# Designing a nanobody against a streptococcal FabZ family protein

How can one binder suit a surface that is oily in places and charged in others? This site, on a 3-hydroxyacyl-ACP dehydratase FabZ family protein from Streptococcus, spans strands, loops and a helix, and it sets isoleucines and leucines close to both acidic and basic side chains.

Target sequence: MDKISMIDNIIYLDTHRIITERRLTMSEDVFGDHFPLFPVLPGVLLLEMISQSLTLFLASFQFPNFFELNFEKVKFQNYARPGDCLKAEIVLKKETIKEYTFSADIKTDTKSIAKIKKIKIIKKGY

Starting nanobody (VHH): QVQLQESGGGLVQPGGSLRLSCAASGTTLIGHLVGWYRQAPGKERELVASIGRGDRTAYAESVEGRFTISRDNVKNTLYLQMNSLKPEDTAMYYCRDFNTNSWGQGTQVTVSS

Predicted structure:
Amino acid sequence: MDKISMIDNIIYLDTHRIITERRLTMSEDVFGDHFPLFPVLPGVLLLEMISQSLTLFLASFQFPNFFELNFEKVKFQNYARPGDCLKAEIVLKKETIKEYTFSADIKTDTKSIAKIKKIKIIKKGY
Amino acid sequence: QVQLQESGGGLVQPGGSLRLSCAASGTTLIGHLVGWYRQAPGKERELVASIGRGDRTAYAESVEGRFTISRDNVKNTLYLQMNSLKPEDTAMYYCRDFNTNSWGQGTQVTVSS
Repeated sequence: MDKISMIDNIIYLDTHRIITERRLTMSEDVFGDHFPLFPVLPGVLLLEMISQSLTLFLASFQFPNFFELNFEKVKFQNYARPGDCLKAEIVLKKETIKEYTFSADIKTDTKSIAKIKKIKIIKKGY
Repeated sequence: QVQLQESGGGLVQPGGSLRLSCAASGTTLIGHLVGWYRQAPGKERELVASIGRGDRTAYAESVEGRFTISRDNVKNTLYLQMNSLKPEDTAMYYCRDFNTNSWGQGTQVTVSS
């Protein structure tokens, strides 16, 4: 299955956070010609960037047996457009026996694109 | 079976240079997100350098300007050129292929006066 990669590289990774980047160009299939006069990245692909970044982070725990991913309090603040270099920062906020809780922020050098206050990941077996 | 094998570590004086290699088998590194980690005694493993799509690179602040990550698609090998080495660079160095979630076994770098 060919999944659109929303990650060009990992900028930072430790036990509490990950920062990834993705440069957007006009030739990207991610724009899909749906907005010929004003190309913008669909919000679902911003969430996909966060999901792929979380997958990379969670693989560092060696047991990424997670059952579901829930995004809460999503705010899309500005459009992401061709020429933008997106940086997604995802921070581990809380770990319990049943779940992890993260926050996420996607931004460029000049603007905030999306913020998600709470991302919950349910551990498999709970 | 994916295997990553590091080499090129050793003992070096401060200011010296080493080149680490990570040979991959059972997978290609072409187009993969790959990187070098290090772990000093008593410290957590940290990402030192990464190379991703379009050969875009990133470095930890502590090594910026001194280390260079690269890969050779013909030899299917990831490299880390380490210049101007400091005692604080002393660590076990690991390569990782993020696409396959594979790790090498590590190569020791020791920088001592």

The structures and outcomes here are all computed, and none has been confirmed by experiment. Residues are numbered sequentially along each chain, without an antibody numbering scheme. Every edit is made in the binder and judged against the parent sequence, meaning the best design so far.

## Trial 1: G52R+R56E

Would dropping G52R+R56E from the panel mean missing a better binder?

Result: No, predicted binding declines.

In the parent's CDR2, G52 grazes target D8 and N9. Binder R56 rests against target D8 and R23, despite sharing R23's charge, and its backbone hydrogen-bonds to N9. The variant cannot be placed reliably on the target. Arginine may crowd position 52, or glutamate may be repelled by D8, but the two edits cannot be separated.

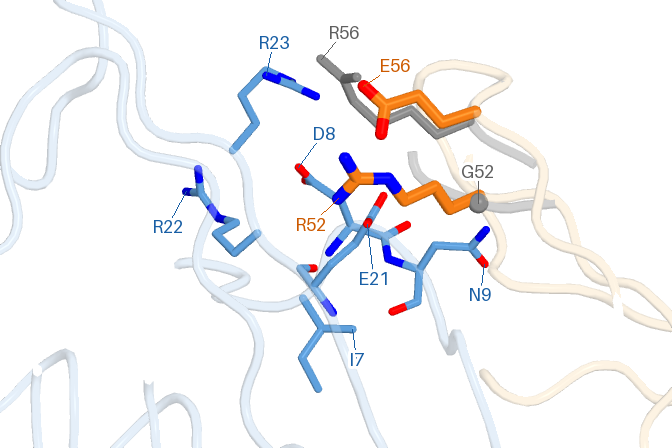
G52R+R56E laid onto the parent's pose near target D8, N9, E21 and R23, with old side chains gray, new ones orange and target residues blue. Each close-up shows one of several predicted models, with close polar atoms joined by dashes; the discussion ignores those that don't recur across predictions.

## Trial 2: L33H+F98Y

Following L33H+F98Y, how does the binder compare with the parent sequence?

Result: It is predicted to bind worse.

Binder L33, in CDR1, lies against target N9 and I10, while F98, in CDR3, meets target I10 and L56. No dependable pose emerges for the variant. Both edits bring polar atoms to a largely oily patch, so either could be responsible.

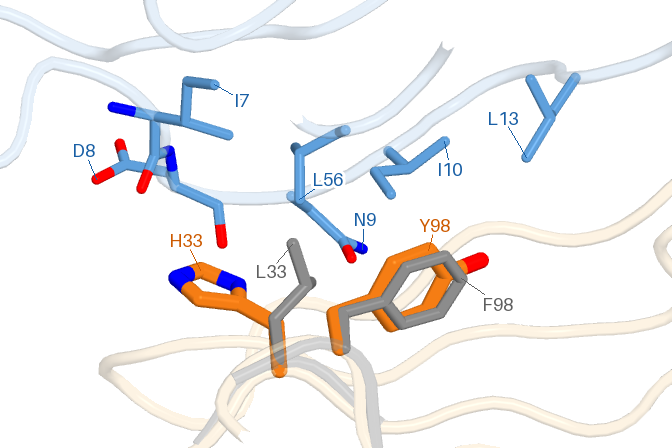
L33H+F98Y laid onto the parent's pose beside target N9, I10, L13 and L56.

## Trial 3: G54R+R96L

Is G54R+R96L affinity-enhancing, affinity-reducing or neutral?

Result: Affinity-enhancing, by prediction. It becomes the parent sequence.

In CDR2, G54 has no consistent contact, and its replacement only brushes target R23. In CDR3, R96 hydrogen-bonds to target S60, whereas leucine finds no steady partner. Elsewhere, binder L33 gains contact with target I7 and binder N101 with target A59, while framework L47 leaves target I10. These shifts do not clearly explain the gain, and neither edit can claim it alone.

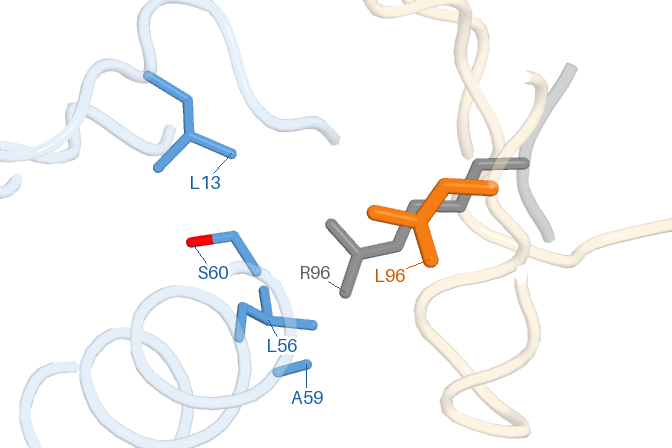
R96L beside target L13, L56, A59 and S60.

## Trial 4: L33G+R56L

Does L33G+R56L give the target a stronger partner than the parent sequence?

Result: No, the prediction is for a much weaker one.

Binder L33 now nestles among target I7, N9, I10 and L56, and binder R56 forms a salt bridge with target E21. Glycine removes the packing side chain and leucine removes the charge. Either loss could explain why the variant has no reliable placement.

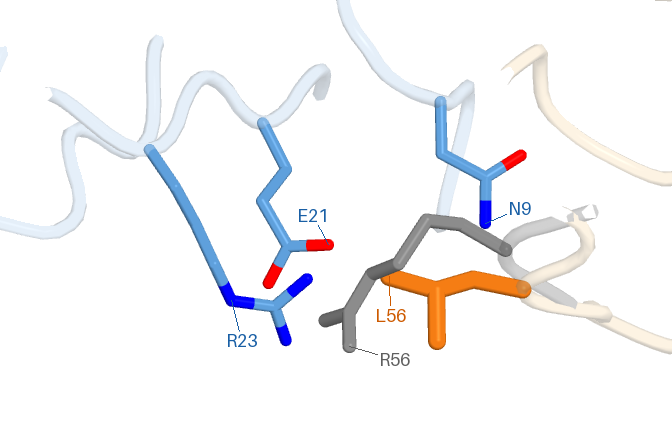
R56L near target N9, E21 and R23.

## Trial 5: R54E+F98Y

Were the binder to carry R54E+F98Y, how would it fare against the parent sequence?

Result: Far worse, according to the prediction.

Binder R54 only skims target R23, while F98 sits against target I10, L13 and L56. The variant's pose is uncertain. Glutamate reverses a charge near a surface that carries acids of its own, and tyrosine adds a hydroxyl among hydrocarbons. F98Y has now appeared in two losing pairs, which casts suspicion on it without isolating it.

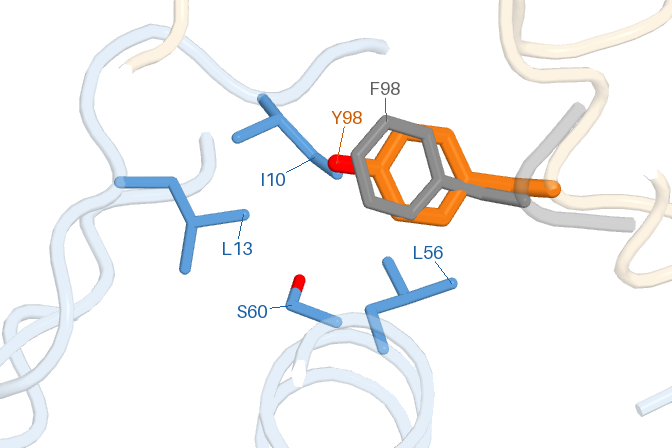
F98Y among target I10, L13, L56 and S60.

## Trial 6: N101I

Would leaving out N101I mean overlooking a better binder?

Result: No, predicted binding is about the same, and the parent sequence stays.

Asparagine and isoleucine at this CDR3 position both touch target A59, in the helix. The contact apparently tolerates a polar or an oily side chain of moderate size.

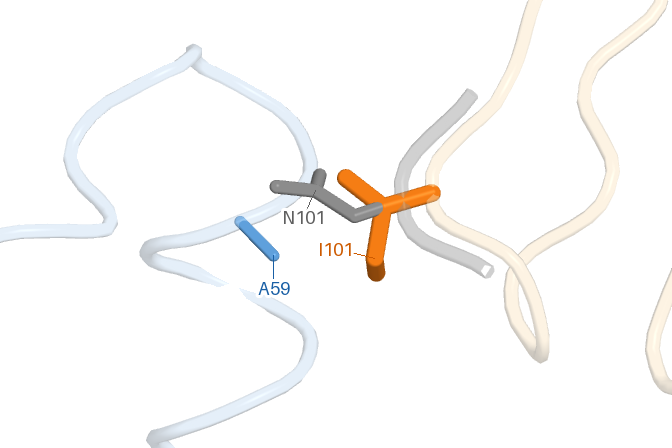
N101I next to target A59.

## Trial 7: T57K

After T57K, how does binding compare with that of the parent sequence?

Result: It is predicted to be comparable, and the edit is not carried forward.

Threonine at this CDR2 position makes only glancing contact with target N9, as does lysine. The added charge finds no acidic partner, which may be why it changes so little.

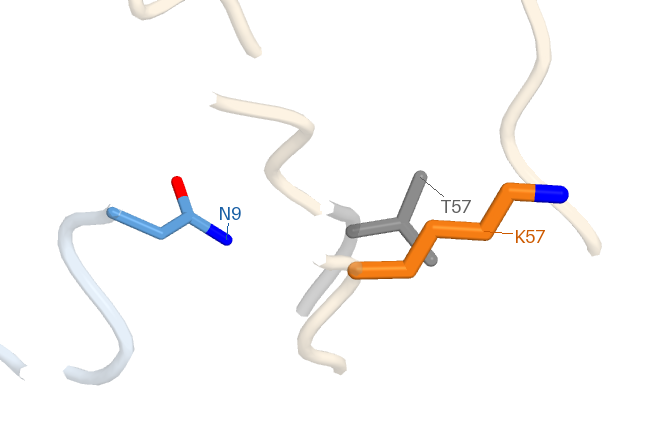
T57K next to target N9.

## Trial 8: L33F

Should L33F be classed as affinity-enhancing, affinity-reducing or neutral?

Result: Strongly affinity-reducing, as modelled.

Leucine fits among target I7, N9, I10 and L56, but with phenylalanine the complex has no trustworthy pose. Both side chains are hydrophobic, so shape is the likely problem: a broad, rigid ring may not fit where a branched chain does.

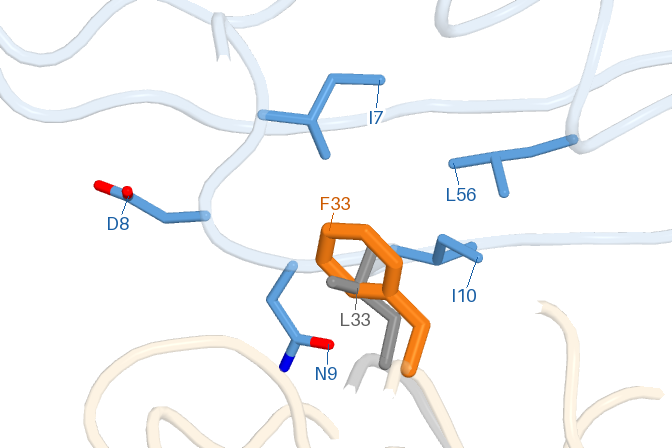
L33F among target I7, D8, N9, I10 and L56.

## Trial 9: G52Y+N101W

Would the target find a stronger partner in G52Y+N101W?

Result: No, a far weaker one is predicted.

The backbone of binder G52 hydrogen-bonds to target N9, and binder N101 touches target A59. With two large rings added, no convincing arrangement is found. Tyrosine may obstruct the close approach that glycine allows, although tryptophan could also be too bulky beside the helix.

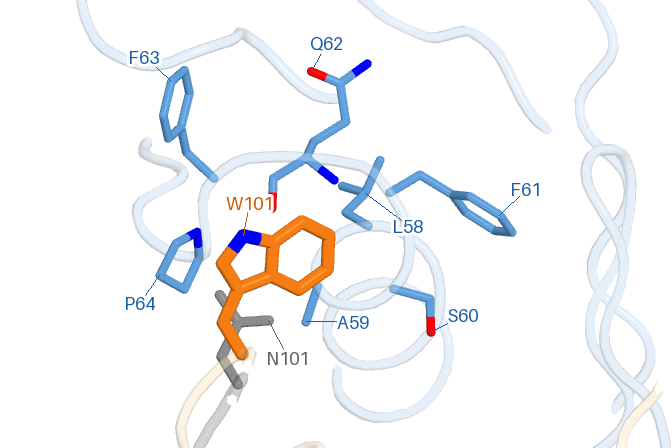
N101W near target A59, S60 and their neighbors from L58 to P64.

## Trial 10: S50Q

How would a binder carrying S50Q fare relative to the parent sequence?

Result: It is expected to bind far worse.

Binder S50, in CDR2, hydrogen-bonds to target N9 and to the backbone of I10. The glutamine variant cannot be positioned with confidence. Glutamine can form hydrogen bonds too, but its longer side chain probably overshoots the partners that serine reaches.

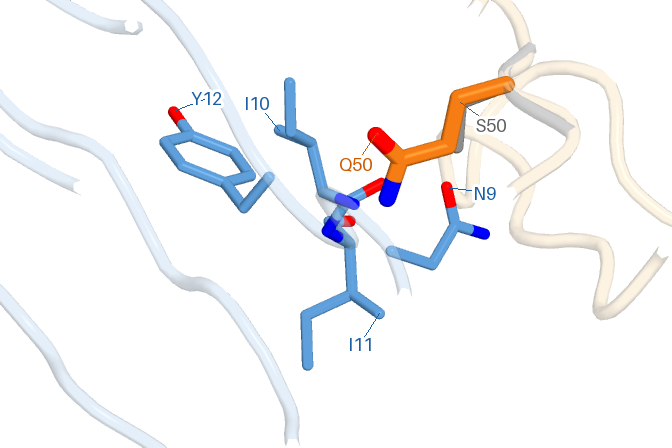
S50Q laid onto the parent's pose beside target N9, I10, I11 and Y12.

## Trial 11: L33I

Would dropping L33I mean missing a better binder?

Result: Yes, it is predicted to bind better, and it becomes the parent sequence.

Isoleucine keeps leucine's contacts with target I7, N9 and I10, gives up target L56 and picks up D8. The two side chains are the same size, but isoleucine branches closer to the backbone. That shape seems to sit better along this stretch of the target.

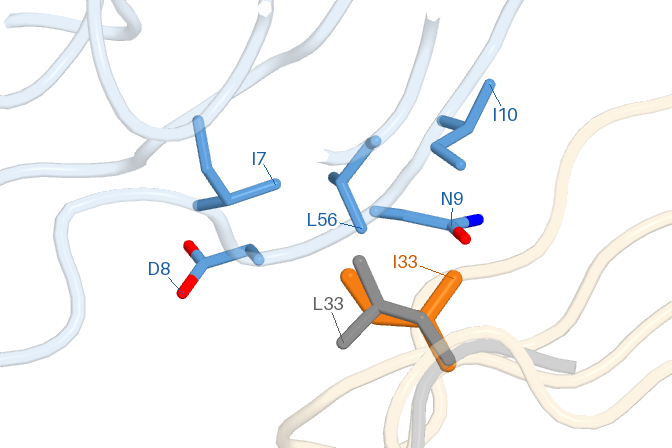
L33I among target I7, D8, N9, I10 and L56.

## Trial 12: S50E

With S50E in place, how does the binder compare with the parent sequence?

Result: Its predicted binding is much worse.

Serine bonds to target N9 and the I10 backbone, while glutamate leaves the pose unresolved. It is about as long as glutamine, cannot donate a hydrogen bond when charged, and is costly to bury. The two results suggest that this spot needs a short side chain.

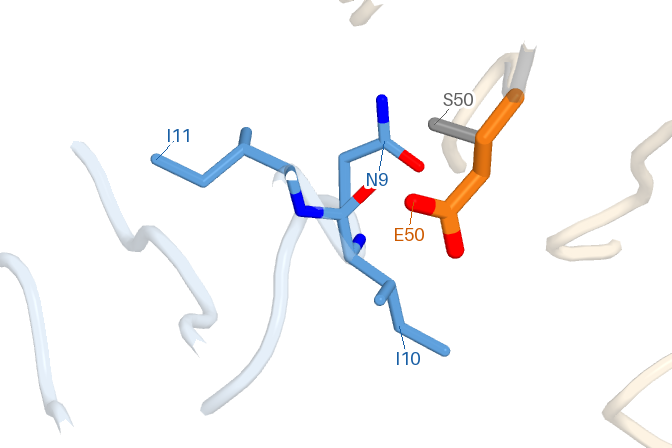
S50E laid onto the parent's pose beside target N9, I10 and I11.

## Trial 13: G52S+N99T

Does G52S+N99T enhance affinity, reduce it or leave it unchanged?

Result: It sharply reduces predicted affinity.

Binder G52 bonds to target N9 through its backbone, whereas N99, in CDR3, has no lasting target contact. The variant lacks a reliable pose. Suspicion falls on G52S, since every pair that replaces this glycine loses, perhaps for lack of room or backbone flexibility. Still, N99T could disturb the shape of CDR3.

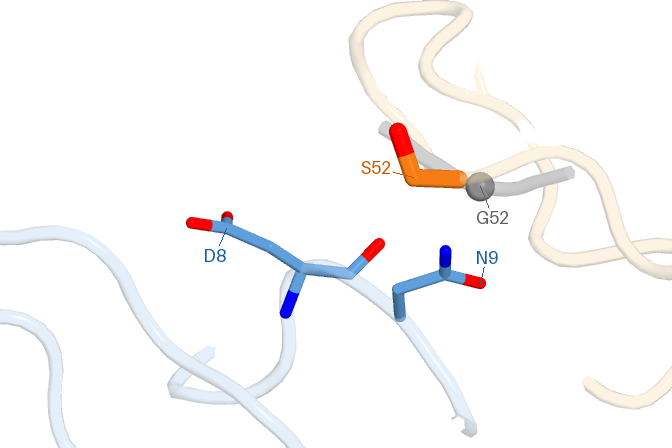
G52S beside target D8 and N9.

## Trial 14: S50A

Is the S50A variant a stronger partner for the target than the parent sequence?

Result: No, it is computed to be much weaker.

Alanine lacks the hydroxyl that links serine to target N9 and the I10 backbone, and the modelled complex becomes unreliable. Crowding is unlikely with so small a residue. Together with glutamine and glutamate, this suggests that position 50 needs both short reach and a hydrogen-bonding group.

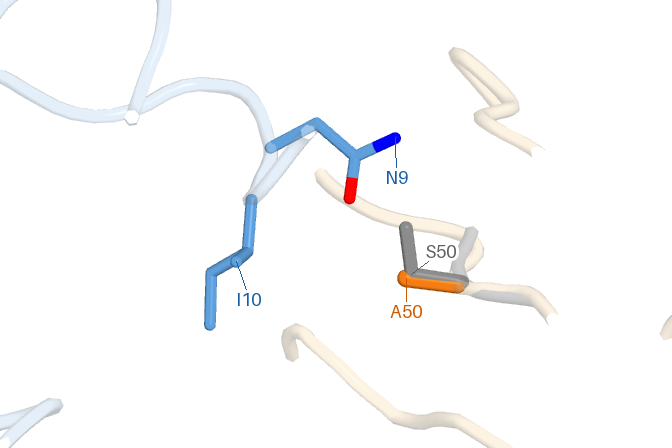
S50A beside target N9 and I10.

## Trial 15: L96R

If the binder carried L96R, how would it fare against the parent sequence?

Result: Better, by prediction. It becomes the parent sequence.

Leucine has no steady target contact, and the returning arginine restores the hydrogen bond to target S60. That bond plausibly accounts for the gain, even though framework E44 loses its hydrogen bond to target T15 and framework L47 leaves target L13. In hindsight, G54R probably drives the improvement in trial 3, though it is never tested alone.

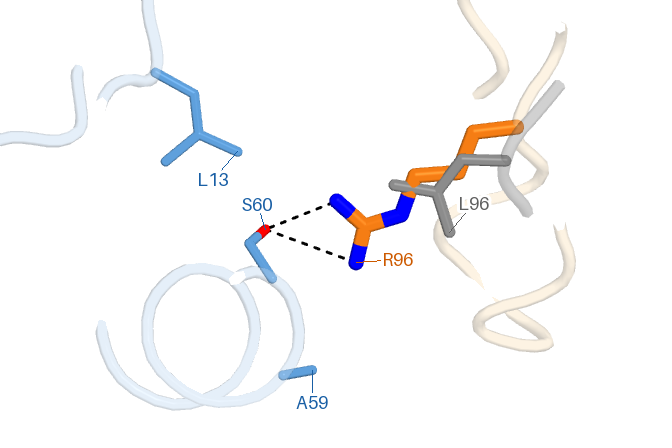
L96R beside target L13, A59 and S60.

## Trial 16: I33A

Would setting I33A aside mean losing a better binder?

Result: No, predicted binding falls steeply.

Binder I33 lies along target I7, D8, N9 and I10. With alanine, no dependable pose remains, probably because a methyl group cannot fill that space. Since phenylalanine also loses, the position appears to need a medium-sized aliphatic side chain.

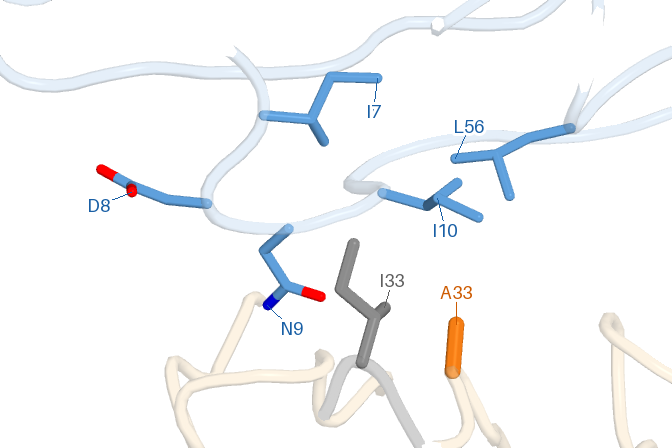
I33A among target I7, D8, N9, I10 and L56.

## Trial 17: R53Y

Following R53Y, how does the binder compare with the parent sequence?

Result: It is predicted to bind worse.

Binder R53, in CDR2, touches target S5 and D8 and holds D8 through both a salt bridge and a backbone-to-backbone hydrogen bond. Tyrosine keeps the backbone bond and the packing against D8, but loses the salt bridge and the S5 contact. Neighboring binder R54 also loses a hydrogen bond to the backbone of target R23. These losses seem to outweigh any relief from removing a positive charge near target R22.

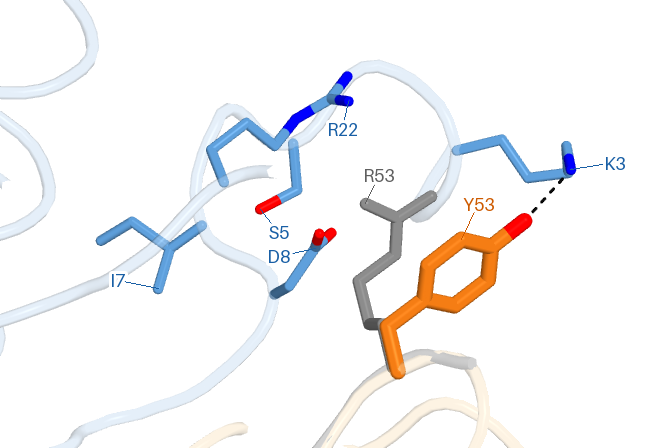
R53Y near target S5, D8 and R22.

## The final design

The best design comes from trial 15 and differs from the start by L33I+G54R. It is predicted to bind far better than the starting nanobody, with a confidently modelled interface. In this complex, binder R54 forms salt bridges with target D8 and E28.

Final sequence: QVQLQESGGGLVQPGGSLRLSCAASGTTLIGHIVGWYRQAPGKERELVASIGRRDRTAYAESVEGRFTISRDNVKNTLYLQMNSLKPEDTAMYYCRDFNTNSWGQGTQVTVSS

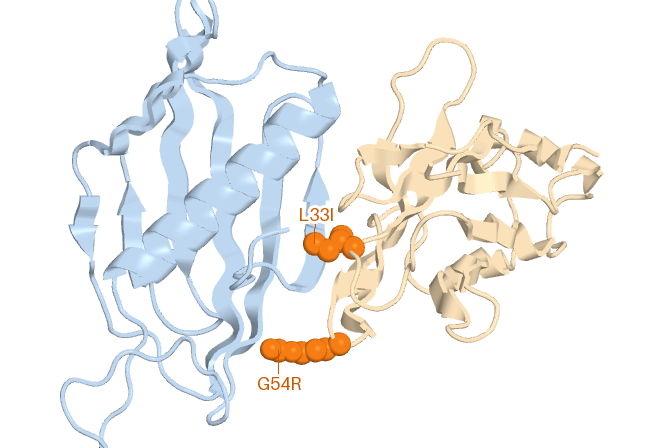
The whole final complex, with the target pale blue, the binder pale orange and the side chains changed by L33I+G54R as orange spheres.

## What this target wants from a binder

The predictions favor a close fit along target I7 to I10. Binder position 33 does best with isoleucine, followed by leucine, and position 50 needs serine's short hydroxyl side chain. Glycine is the safest choice at 52, though it is only ever replaced in paired edits.

Around this core, the predictions favor binder arginines at 53, 54 and 56, facing target D8, E28 and E21 despite the nearby target R22 and R23. Only position 53 is tested alone. Binder R96 supplies a hydrogen bond to target S60, and binder F98 covers target I10 and L13, although its value is likewise inferred from paired edits. Binder positions 57 and 101 tolerate lysine and isoleucine, respectively, without predicted gain.

The changes to avoid are a ring or a very small residue at 33, a longer side chain or a missing hydroxyl at 50, and tyrosine at 53. On less direct evidence, the predictions also discourage any side chain at 52, loss of positive charge at 54 or 56, and tyrosine at 98.